# Mutating a helical minibinder against a phage tail tube protein

The target was a phage tail tube protein from Phenylobacterium terrae, possibly a single domain of it: MAYVDPVDAGSILVKIGDGAATEVFAHPNAINLSRGITFNVNADPVELTNLSDQTLPAQTTRKARSFDSNIEGTGRLDSTDVEDWLDWSLSGAKKNIRFEVGGRMITGPYILTSFSITGEAGDYAECSVSLAQAGPITHAAVS

The starting design was a minibinder of 91 residues: SEIKKAEAEIKETEAEIKETEAKIKAAEKAGDKKAAERYKEKRIKLQKKRNLYENLRNLYKIYKKRGGHPSPRDNYLMAIAQRNLRILKSQ

Predicted structure:
Amino acid sequence: MAYVDPVDAGSILVKIGDGAATEVFAHPNAINLSRGITFNVNADPVELTNLSDQTLPAQTTRKARSFDSNIEGTGRLDSTDVEDWLDWSLSGAKKNIRFEVGGRMITGPYILTSFSITGEAGDYAECSVSLAQAGPITHAAVS
Amino acid sequence: SEIKKAEAEIKETEAEIKETEAKIKAAEKAGDKKAAERYKEKRIKLQKKRNLYENLRNLYKIYKKRGGHPSPRDNYLMAIAQRNLRILKSQ
């Protein structure tokens, strides 16, 4: 059995779509220092009593009912970028996000749930970002 | 100080969020979908308010660290944050 190490690879890319008809995805500076994605799978127990002899105790299994994901990141922004992110935080708009790792990608809508200016580094503002999935996502191989 | 004012607003807003979350839970338990939706919308607005005040507090801390000599960038970012707070309050 092979070991699977959950080490975060430096090849993780998170891109934000511009919403155009021929959508262009670009990596934002707000998460250029660190980024990660968390997947949450909600599952409910399912009774299996109808599948067994009536003299046997009920069995329980789980069936996934829903799937969520959250993106967290940190970065350094110039003032124009910070304005855009503050405005996005106020608007609550959905934007398409493309998450790429290991030759695979996930694309779907997210909302900005938190954008924080956390400090300064020279001429840049340091920031922290949280994005929550706001609709269905699709899976594909990166071509 | 402006930092202390922003921190007070954050604390007050956090209390309002907790109260609103309790109302969401109660409305969902009662099956009142319209009330639950109204409280969820209120929670979103309160979360935006808290985040704006957090950003204002952090910008004021940066101003203080610079000894009260903000750069043009610091002033621009503060103006944007204050504008967005005014917009949120008018809603």
């Amino acid at each position: 059995m092979a070991y699977v190490d959950p080490v975060d690879a430096g090849s993780i890319l998170v891109k934000i779509g511009d919403g155009a008809a021929t959508e262009v995805f670009a990596h934002p500076n707000a998460i250029n220092l660190s980024r990660g994605i968390t997947f949450n799978v909600n599952a409910d127990p399912v009774e299996l009593t109808n599948l067994s002899d009536q003299t046997l105790p009920a069995q329980t299994t789980r069936k996934a009912r829903s799937f969520d994901s959250n993106i967290e990141g940190t970065g350094r922004l110039d003032s124009t970028d910070v304005e855009d992110w503050l405005d996005w935080s106020l608007s609550g708009a959905k934007k398409n996000i493309r998450f790429e790792v290991g030759g695979r990608m996930i694309t779907g809508p997210y909302i900005l749930t938190s954008f924080s200016i956390t400090g300064e580094a020279g001429d840049y503002a340091e920031c922290s970002v949280s994005l929550a999935q706001a609709g269905p996502i699709t899976h594909a191989a990166v071509s | 100080s402006e930092i202390k004012k922003a921190e007070a607003e954050i604390k007050e807003t956090e209390a309002e969020i907790k109260e609103t979350e309790a109302k969401i839970k109660a409305a969902e338990k009662a099956g009142d979908k319209k009330a639950a939706e109204r409280y969820k919308e209120k929670r979103i607005k309160l979360q935006k308010k808290r985040n704006l005040y957090e950003n204002l507090r952090n910008l004021y801390k940066i101003y203080k660290k610079r000894g009260g000599h903000p750069s043009p960038r610091d002033n621009y970012l503060m103006a944007i944050a204050q504008r967005n707070l005014r917009i949120l309050k008018s809603q």

The site on the target comprised a helical stretch from Ser79 to Ser91, a strand from Ser114 to Glu120, and nearby residues including Gly92, Asp123 and Ala125. It offered aliphatic side chains, carboxylates and backbone polar groups.

All structures and binding outcomes here were computed, and none was tested by experiment. Each round mutated the incumbent, the best design up to that point. The first incumbent was the starting design, which had no reliably modelled binding pose.

## Round 1: p.Asn84Lys

Asn84, in binder helix 3, had no assignable contacts when it was replaced by the longer, positively charged lysine. The predicted affinity declined. The variant also lacked a reliable pose, so contacts could not explain the result, and the starting design was kept.

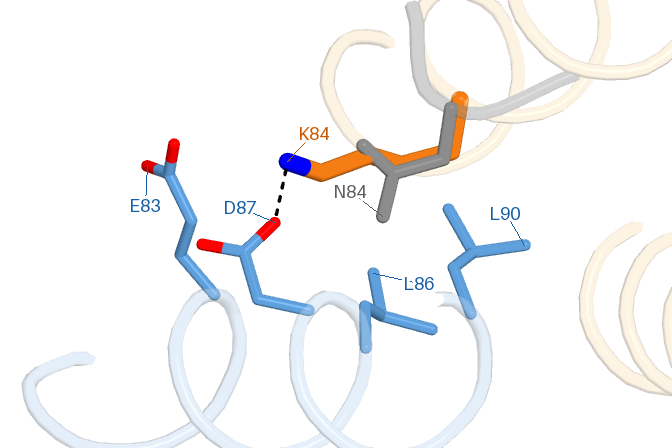
The p.Asn84Lys mutation near target Glu83, Leu86, Asp87 and Leu90, with the old side chain gray, the new one orange and target residues blue. Each close-up shows one of several predicted models, with close polar atoms joined by dashes; some don't hold up in repeat predictions, and the text doesn't count them.

## Round 2: p.Leu59Asp

Leu59, in binder helix 2 and likewise without known partners, became a carboxylate. This binder was predicted to engage the target less tightly than the incumbent. Its placement remained uncertain, leaving no structural explanation, and it was dropped.

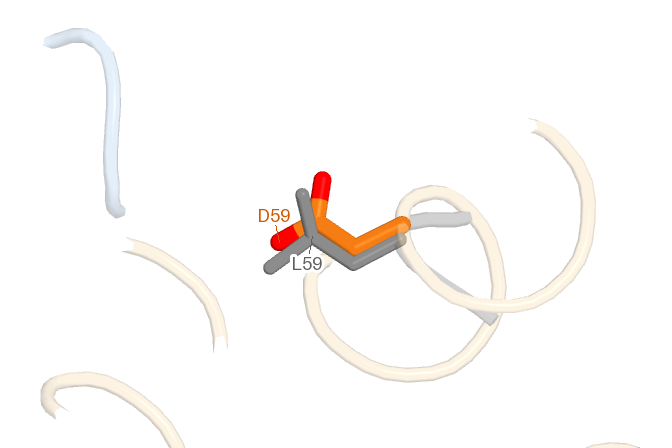
The p.Leu59Asp mutation in superposed models, with no target residue near enough to draw.

## Round 3: p.Asn51Gln

Asn51, another helix 2 residue with undefined contacts, was lengthened by a methylene. Binding was expected to deteriorate. Again no dependable pose emerged to suggest why, and the asparagine stayed.

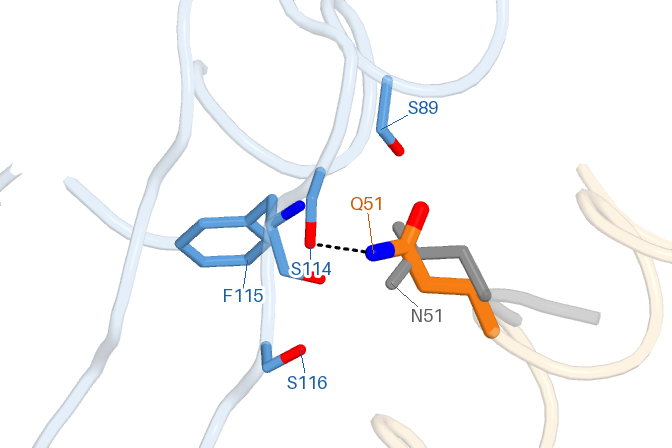
The p.Asn51Gln mutation with target Ser89, Ser114, Phe115 and Ser116.

## Round 4: p.Leu77Tyr

Leu77, in binder helix 3, had no established partners and was exchanged for an aromatic residue. Following this mutation, the binder was predicted to bind far more tightly, and it became the incumbent.

A credible pose now appeared, with Tyr77 lying against target Ser79, Val82, Ile117 and Ala125. Its broad ring probably anchored the binder by spanning the largely nonpolar surface between the target's helix and strand.

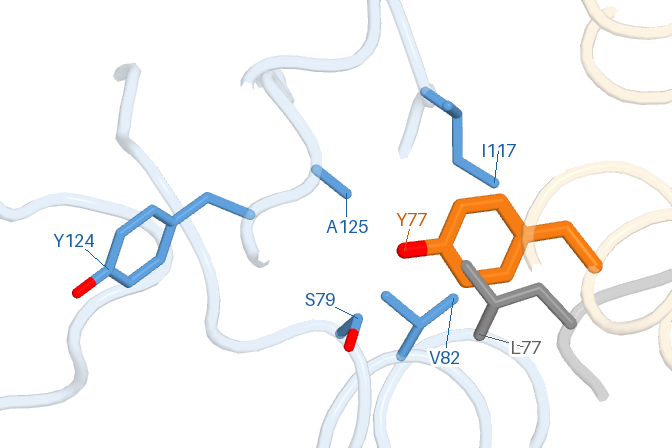
The p.Leu77Tyr mutation with target Ser79, Val82, Ile117, Tyr124 and Ala125.

## Round 5: p.Tyr77Asp

The same tyrosine, resting on target Ser79, Val82, Ile117 and Ala125, was changed to aspartate. With the binder carrying this mutation, its computed affinity fell sharply. The pose became unreliable, plausibly because a short, charged group could not cover that hydrophobic patch and would be costly to bury. Tyr77 was retained.

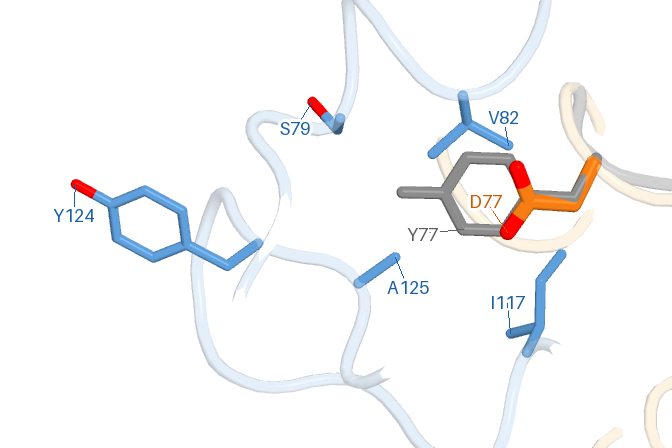
The p.Tyr77Asp mutation in superposed models, with target Ser79, Val82, Ile117 and Ala125.

## Round 6: p.Arg83Lys

Arg83, in binder helix 3, formed salt bridges with target Glu83 and Asp87 and was replaced by lysine. Engineered into the incumbent, the mutation greatly loosened predicted binding and was rejected. No trustworthy pose survived although the charge was conserved, suggesting that the reach and breadth of the guanidinium group were needed to engage both carboxylates.

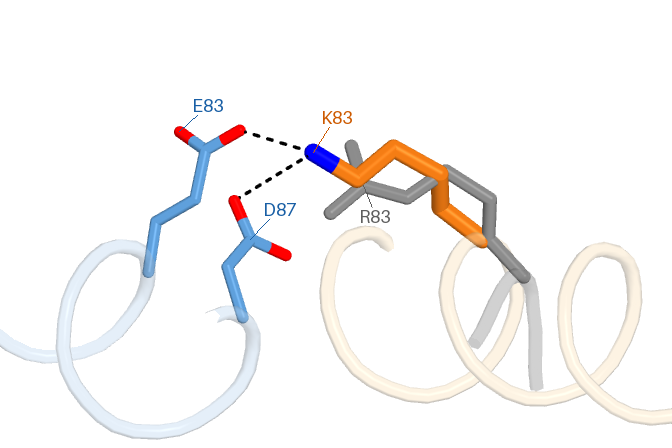
The p.Arg83Lys mutation with target Glu83 and Asp87.

## Round 7: p.Lys48Leu

Lys48, in binder helix 2, hydrogen-bonded to the backbone of target Leu90 and Ser91 and leaned on Leu90. For the leucine variant, the modelled affinity declined steeply, and lysine was kept. The complex was no longer well defined. Leucine offered hydrocarbon but no side-chain donor, which the backbone at this end of the target helix probably required.

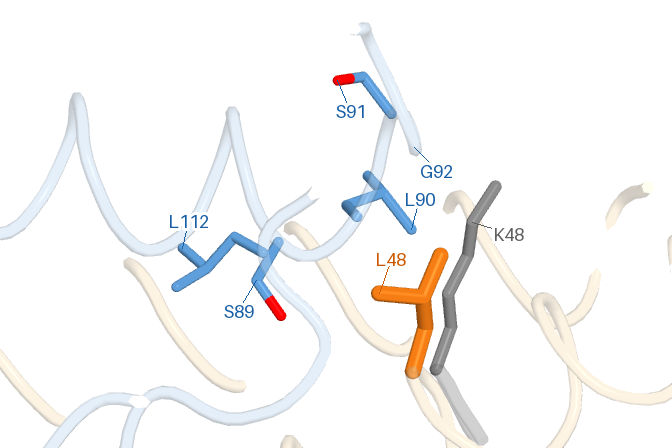
The p.Lys48Leu mutation with target Ser89, Leu90, Ser91 and Gly92.

## Round 8: p.Lys48Tyr

The lysine bonded to the backbone of target Leu90 and Ser91 was next changed to tyrosine. This binder was predicted to engage the target less tightly than the incumbent and was set aside.

Tyr48 lay against target Ser89 and Gly92 without making the backbone bonds, and binder Arg73 lost a hydrogen bond to target Ser79. As with leucine, a side chain suited to packing apparently could not replace the flexible amine.

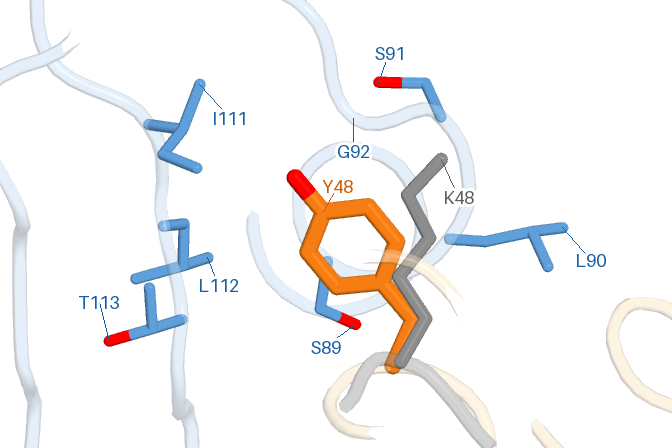
The p.Lys48Tyr mutation with target Ser89, Leu90, Ser91 and Gly92.

## Round 9: p.Arg83Pro

Binder Arg83, the partner of target Glu83 and Asp87, became proline. Binding was expected to deteriorate severely, and the incumbent stood. The model yielded no secure pose. Proline could form neither salt bridge and may also have distorted helix 3.

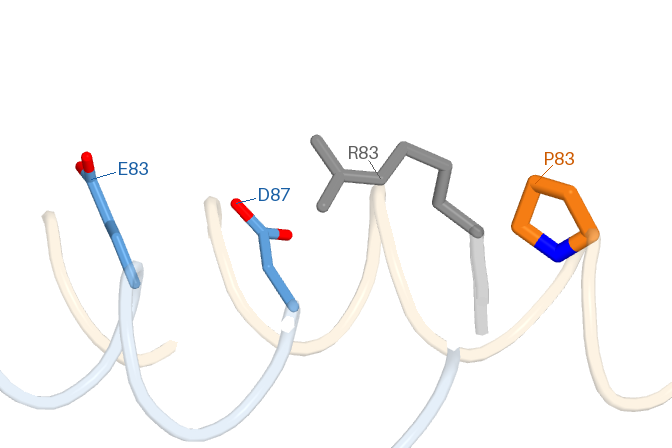
The p.Arg83Pro mutation with target Glu83 and Asp87.

## Round 10: p.Asn84Gln

Binder Asn84, which in the incumbent hydrogen-bonded to target Asp87 and contacted Leu90, was extended to glutamine. After this change, the binder was predicted to bind much less tightly and was discarded. The pose dissolved despite the conserved amide, suggesting that there was little room here for extra length.

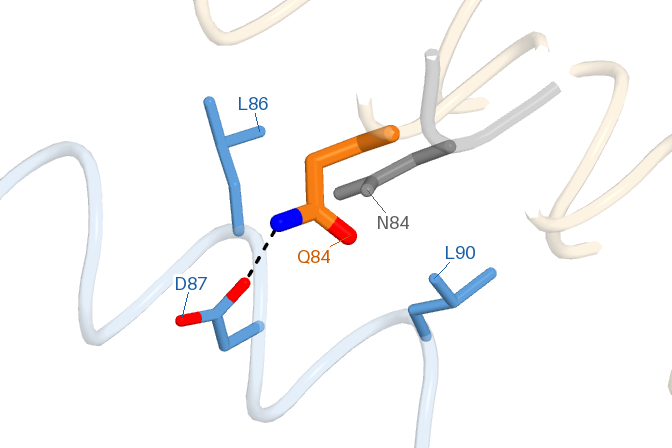
The p.Asn84Gln mutation with target Leu86, Asp87 and Leu90.

## Round 11: p.Asp74Leu

Asp74, in binder helix 3, sat close to the similarly charged target Glu120. With leucine in its place, the computed affinity rose, and the variant became the incumbent.

Leu74 only grazed Glu120, while binder Ile62 gained a contact with that residue. The benefit probably came from relieving electrostatic repulsion, since the leucine itself added little packing.

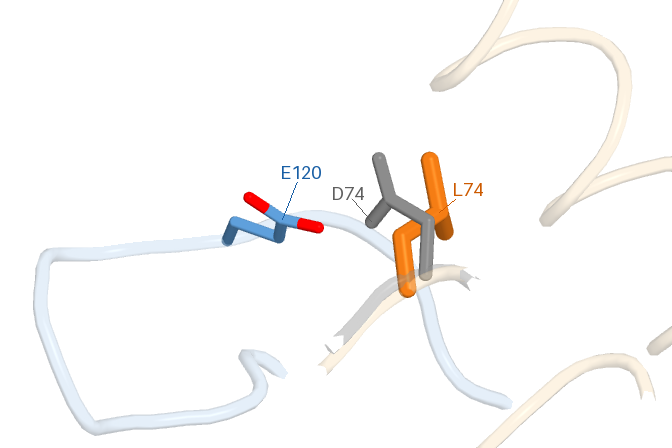
The p.Asp74Leu mutation with target Glu120.

## Round 12: p.Asn84Val

Binder Asn84 now hydrogen-bonded to target Asp87 and the Leu86 backbone, besides touching Leu90. Introducing valine loosened predicted binding considerably, so asparagine remained.

Val84 met target Leu86 and Leu90 but could make no side-chain hydrogen bonds. Elsewhere, binder Asn55 gained contact with target Ser116, and binder Ile62 parted from Glu120. Together with the lysine and glutamine results, this implied that position 84 needed to be both short and polar.

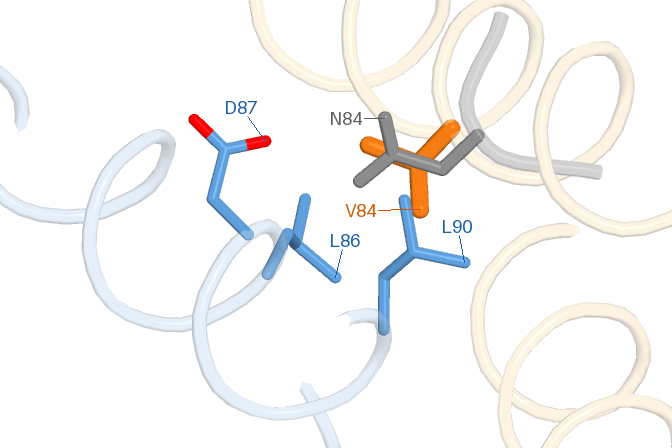
The p.Asn84Val mutation with target Leu86, Asp87 and Leu90.

## Round 13: p.Ile62Phe and p.Tyr77Ala

Ile62, in binder helix 2, rested on target Gly119 and Glu120, while binder Tyr77 covered Ser79, Val82, Ile117 and Ala125. For the variant with phenylalanine and alanine at these respective positions, the predicted affinity declined greatly, and neither mutation was kept.

Phe62 contacted target Ile117 and Gly119, Ala77 scarcely reached Val82 and Leu86, and binder Asn55 came against Leu86. Loss of the tyrosine ring was a plausible cause, although the two effects could not be separated.

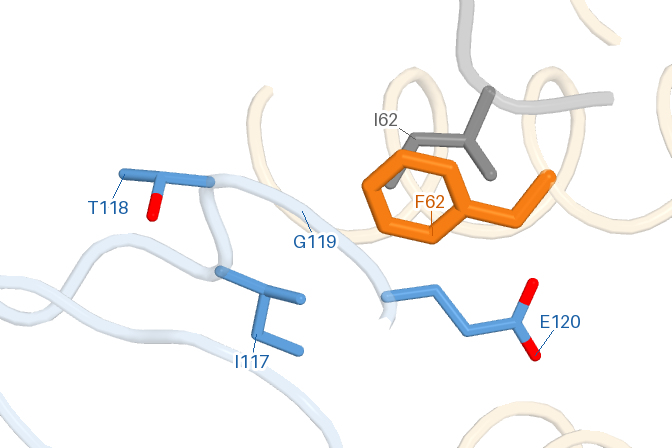
The p.Ile62Phe mutation with target Ile117, Thr118, Gly119 and Glu120.

## Round 14: p.Asn55Tyr and p.Asn58Tyr

Both asparagines, in binder helix 2, hydrogen-bonded to the target strand's backbone, Asn55 at Phe115 and Ile117 and Asn58 at Ile117. The binder bearing both tyrosines was predicted to engage the target far less tightly and was abandoned.

It had no convincing pose. Small amides can pair with a strand edge much as another strand would, and bulky rings probably could not, though neither mutation was tested alone.

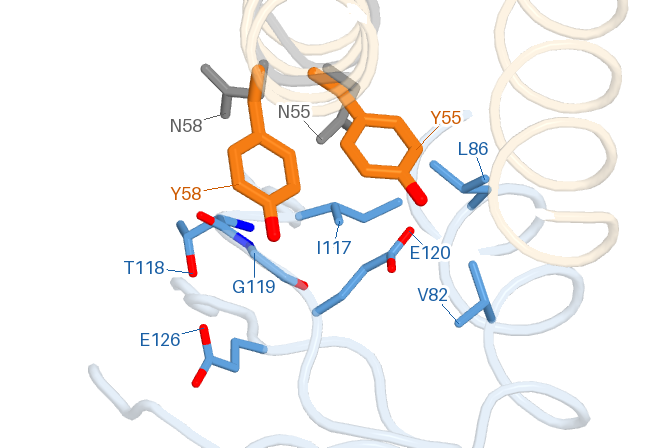
The p.Asn55Tyr and p.Asn58Tyr mutations in superposed models, with target Val82, Leu86 and Ile117 through Glu120.

## Round 15: p.Tyr76Leu and p.Arg83His

In binder helix 3, Tyr76 hydrogen-bonded to target Glu83, and Arg83 paired with Glu83 and Asp87. With leucine and histidine substituted, binding was expected to deteriorate markedly, and the incumbent was unchanged.

The binder could not be placed reliably. Leucine lacked the hydroxyl, and histidine was shorter than arginine and mostly neutral, so either could have undermined recognition of the acidic pair.

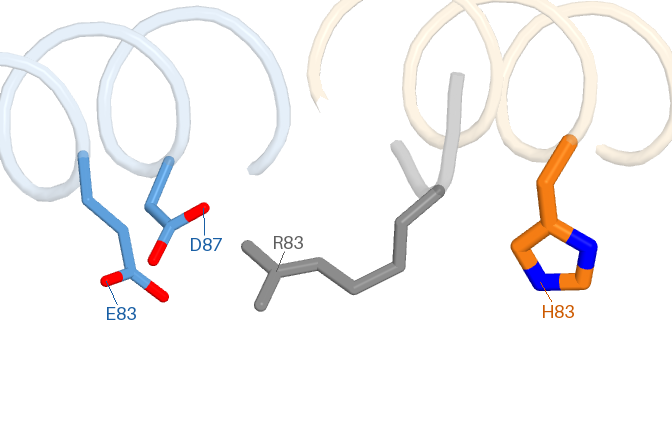
The p.Arg83His mutation in superposed models, with target Glu83 and Asp87.

## Round 16: p.Asn58Tyr and p.Ile62Leu

Binder Asn58 bonded to the backbone of target Ile117, and binder Ile62 lay on Gly119 and Glu120. Following their replacement by tyrosine and leucine, the binder was predicted to bind much less tightly, and the pair was rejected.

The binder adopted a different pose. Tyr58 occupied target Val82, Ile117 and Ala125, while Leu62 just brushed Ser79. The new ring may have competed for the patch used by binder Tyr77, but its role was not isolated.

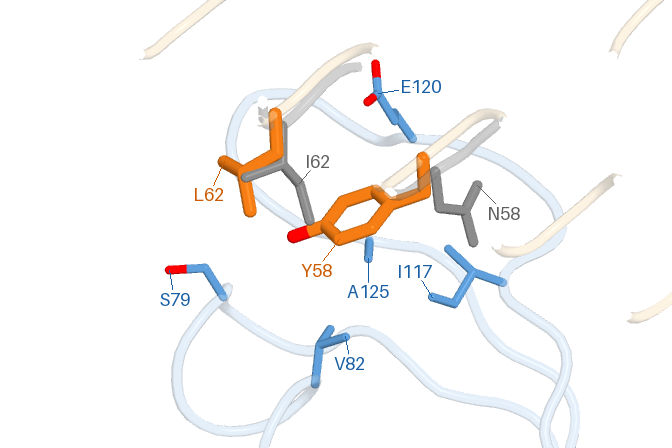
The p.Asn58Tyr and p.Ile62Leu mutations in superposed models, with target Ser79, Val82, Ile117, Glu120 and Ala125.

## Round 17: p.Tyr77Phe

Binder Tyr77, in contact with target Ser79, Val82, Ile117 and Ala125, was stripped of its hydroxyl. With this mutation the computed affinity fell, and tyrosine was retained.

Phe77 kept the other contacts but no longer reached Ile117. The tyrosine had shown no hydrogen bond, so its advantage may have lain in its extra reach toward the strand.

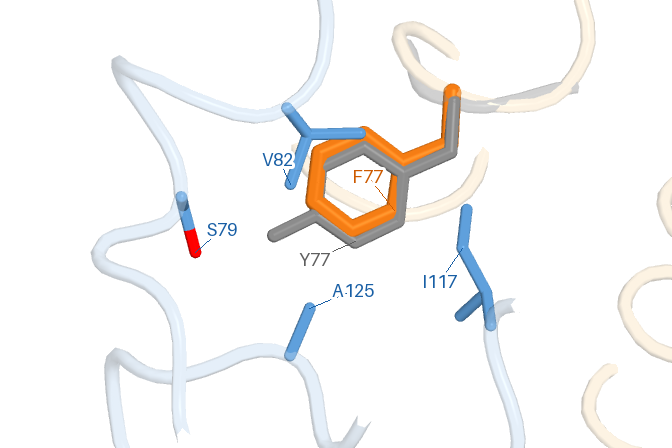
The p.Tyr77Phe mutation with target Ser79, Val82, Ile117 and Ala125.

## Round 18: p.Arg66Gln and p.Ala81Val

Arg66, in binder helix 2, formed a salt bridge with target Glu120, while Ala81, in helix 3, made only glancing contact with target Leu86. Engineered into the incumbent, glutamine and valine together tightened predicted binding, and both were carried forward.

Gln66 hydrogen-bonded to Glu120, and Val81 sat against Leu86. Binder Asn51 gained a hydrogen bond to target Ser89, while binder Ile62 lost contact with Glu120. Fuller hydrophobic packing may have helped, but neither mutation could be credited alone.

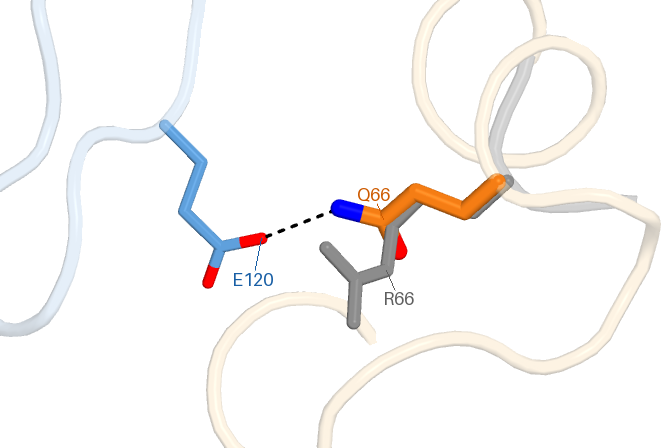
The p.Arg66Gln mutation with target Glu120.

## Round 19: p.Leu59Val

Binder Leu59, which lay against target Ile117, was shortened to valine. The predicted affinity held roughly steady, and the incumbent was kept. Val59 only skimmed Ile117, suggesting that close packing here contributed little, although aspartate had been unfavorable in the starting design.

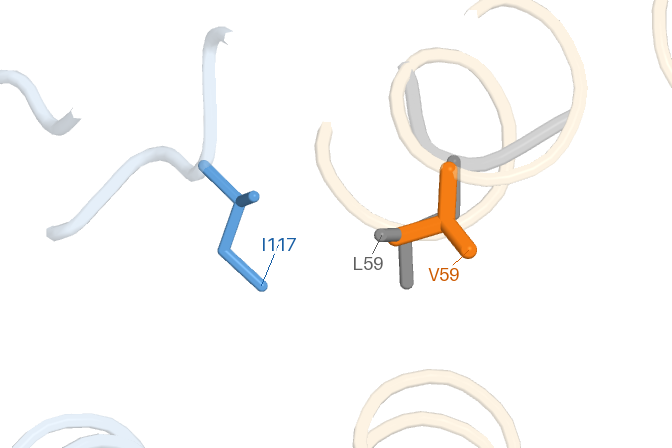
The p.Leu59Val mutation with target Ile117.

## The resulting design

The best design came from round 18 and carried p.Arg66Gln, p.Asp74Leu, p.Tyr77 in place of Leu77 (p.Leu77Tyr) and p.Ala81Val. Its interface was modelled with confidence, and its predicted binding far exceeded that of the start.

Its sequence was: SEIKKAEAEIKETEAEIKETEAKIKAAEKAGDKKAAERYKEKRIKLQKKRNLYENLRNLYKIYKKQGGHPSPRLNYYMAIVQRNLRILKSQ

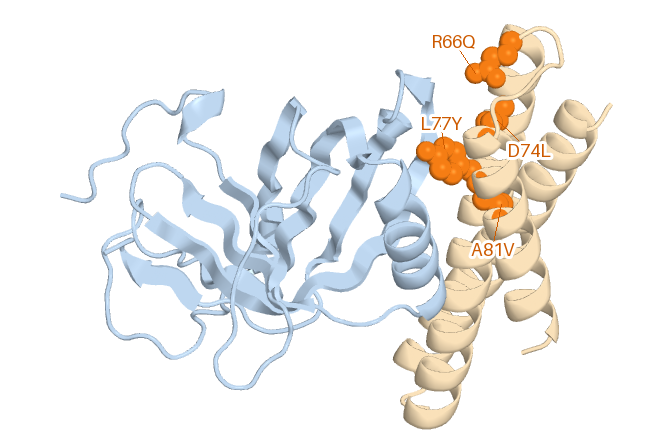
The final complex, with the target pale blue, the binder pale orange and side chains that differ from the start shown as orange spheres.

## What this target wants from a binder

The predictions favored a large aromatic at binder position 77, with tyrosine the best of those tried, covering target Ser79, Val82, Ile117 and Ala125. Binder Ile80, Val81, Ile87 and Leu88 extended the nonpolar contact over target Leu86 and Leu90, though none was varied alone.

Along the target helix, the models favored precise polar partners: binder Arg83 for Glu83 and Asp87, supported by Tyr76; the short amide of Asn84 for Asp87; and Lys48 for the Leu90 backbone. Along the strand, binder Asn51, Asn55 and Asn58 supplied small amides to the backbone of target Phe115 and Ile117, while position 59 accepted leucine or valine. Near target Glu120, neutral residues sufficed at binder positions 66 and 74, and binder Arg73 paired with target Asp123.

The predictions disfavored a carboxylate near target Glu120, smaller side chains at binder position 77, and rings or hydrocarbon in place of the hydrogen-bonding residues. Even the conservative exchanges of Arg83 for lysine and Asn84 for glutamine carried large predicted costs, so side-chain length and shape appeared to matter alongside charge and polarity.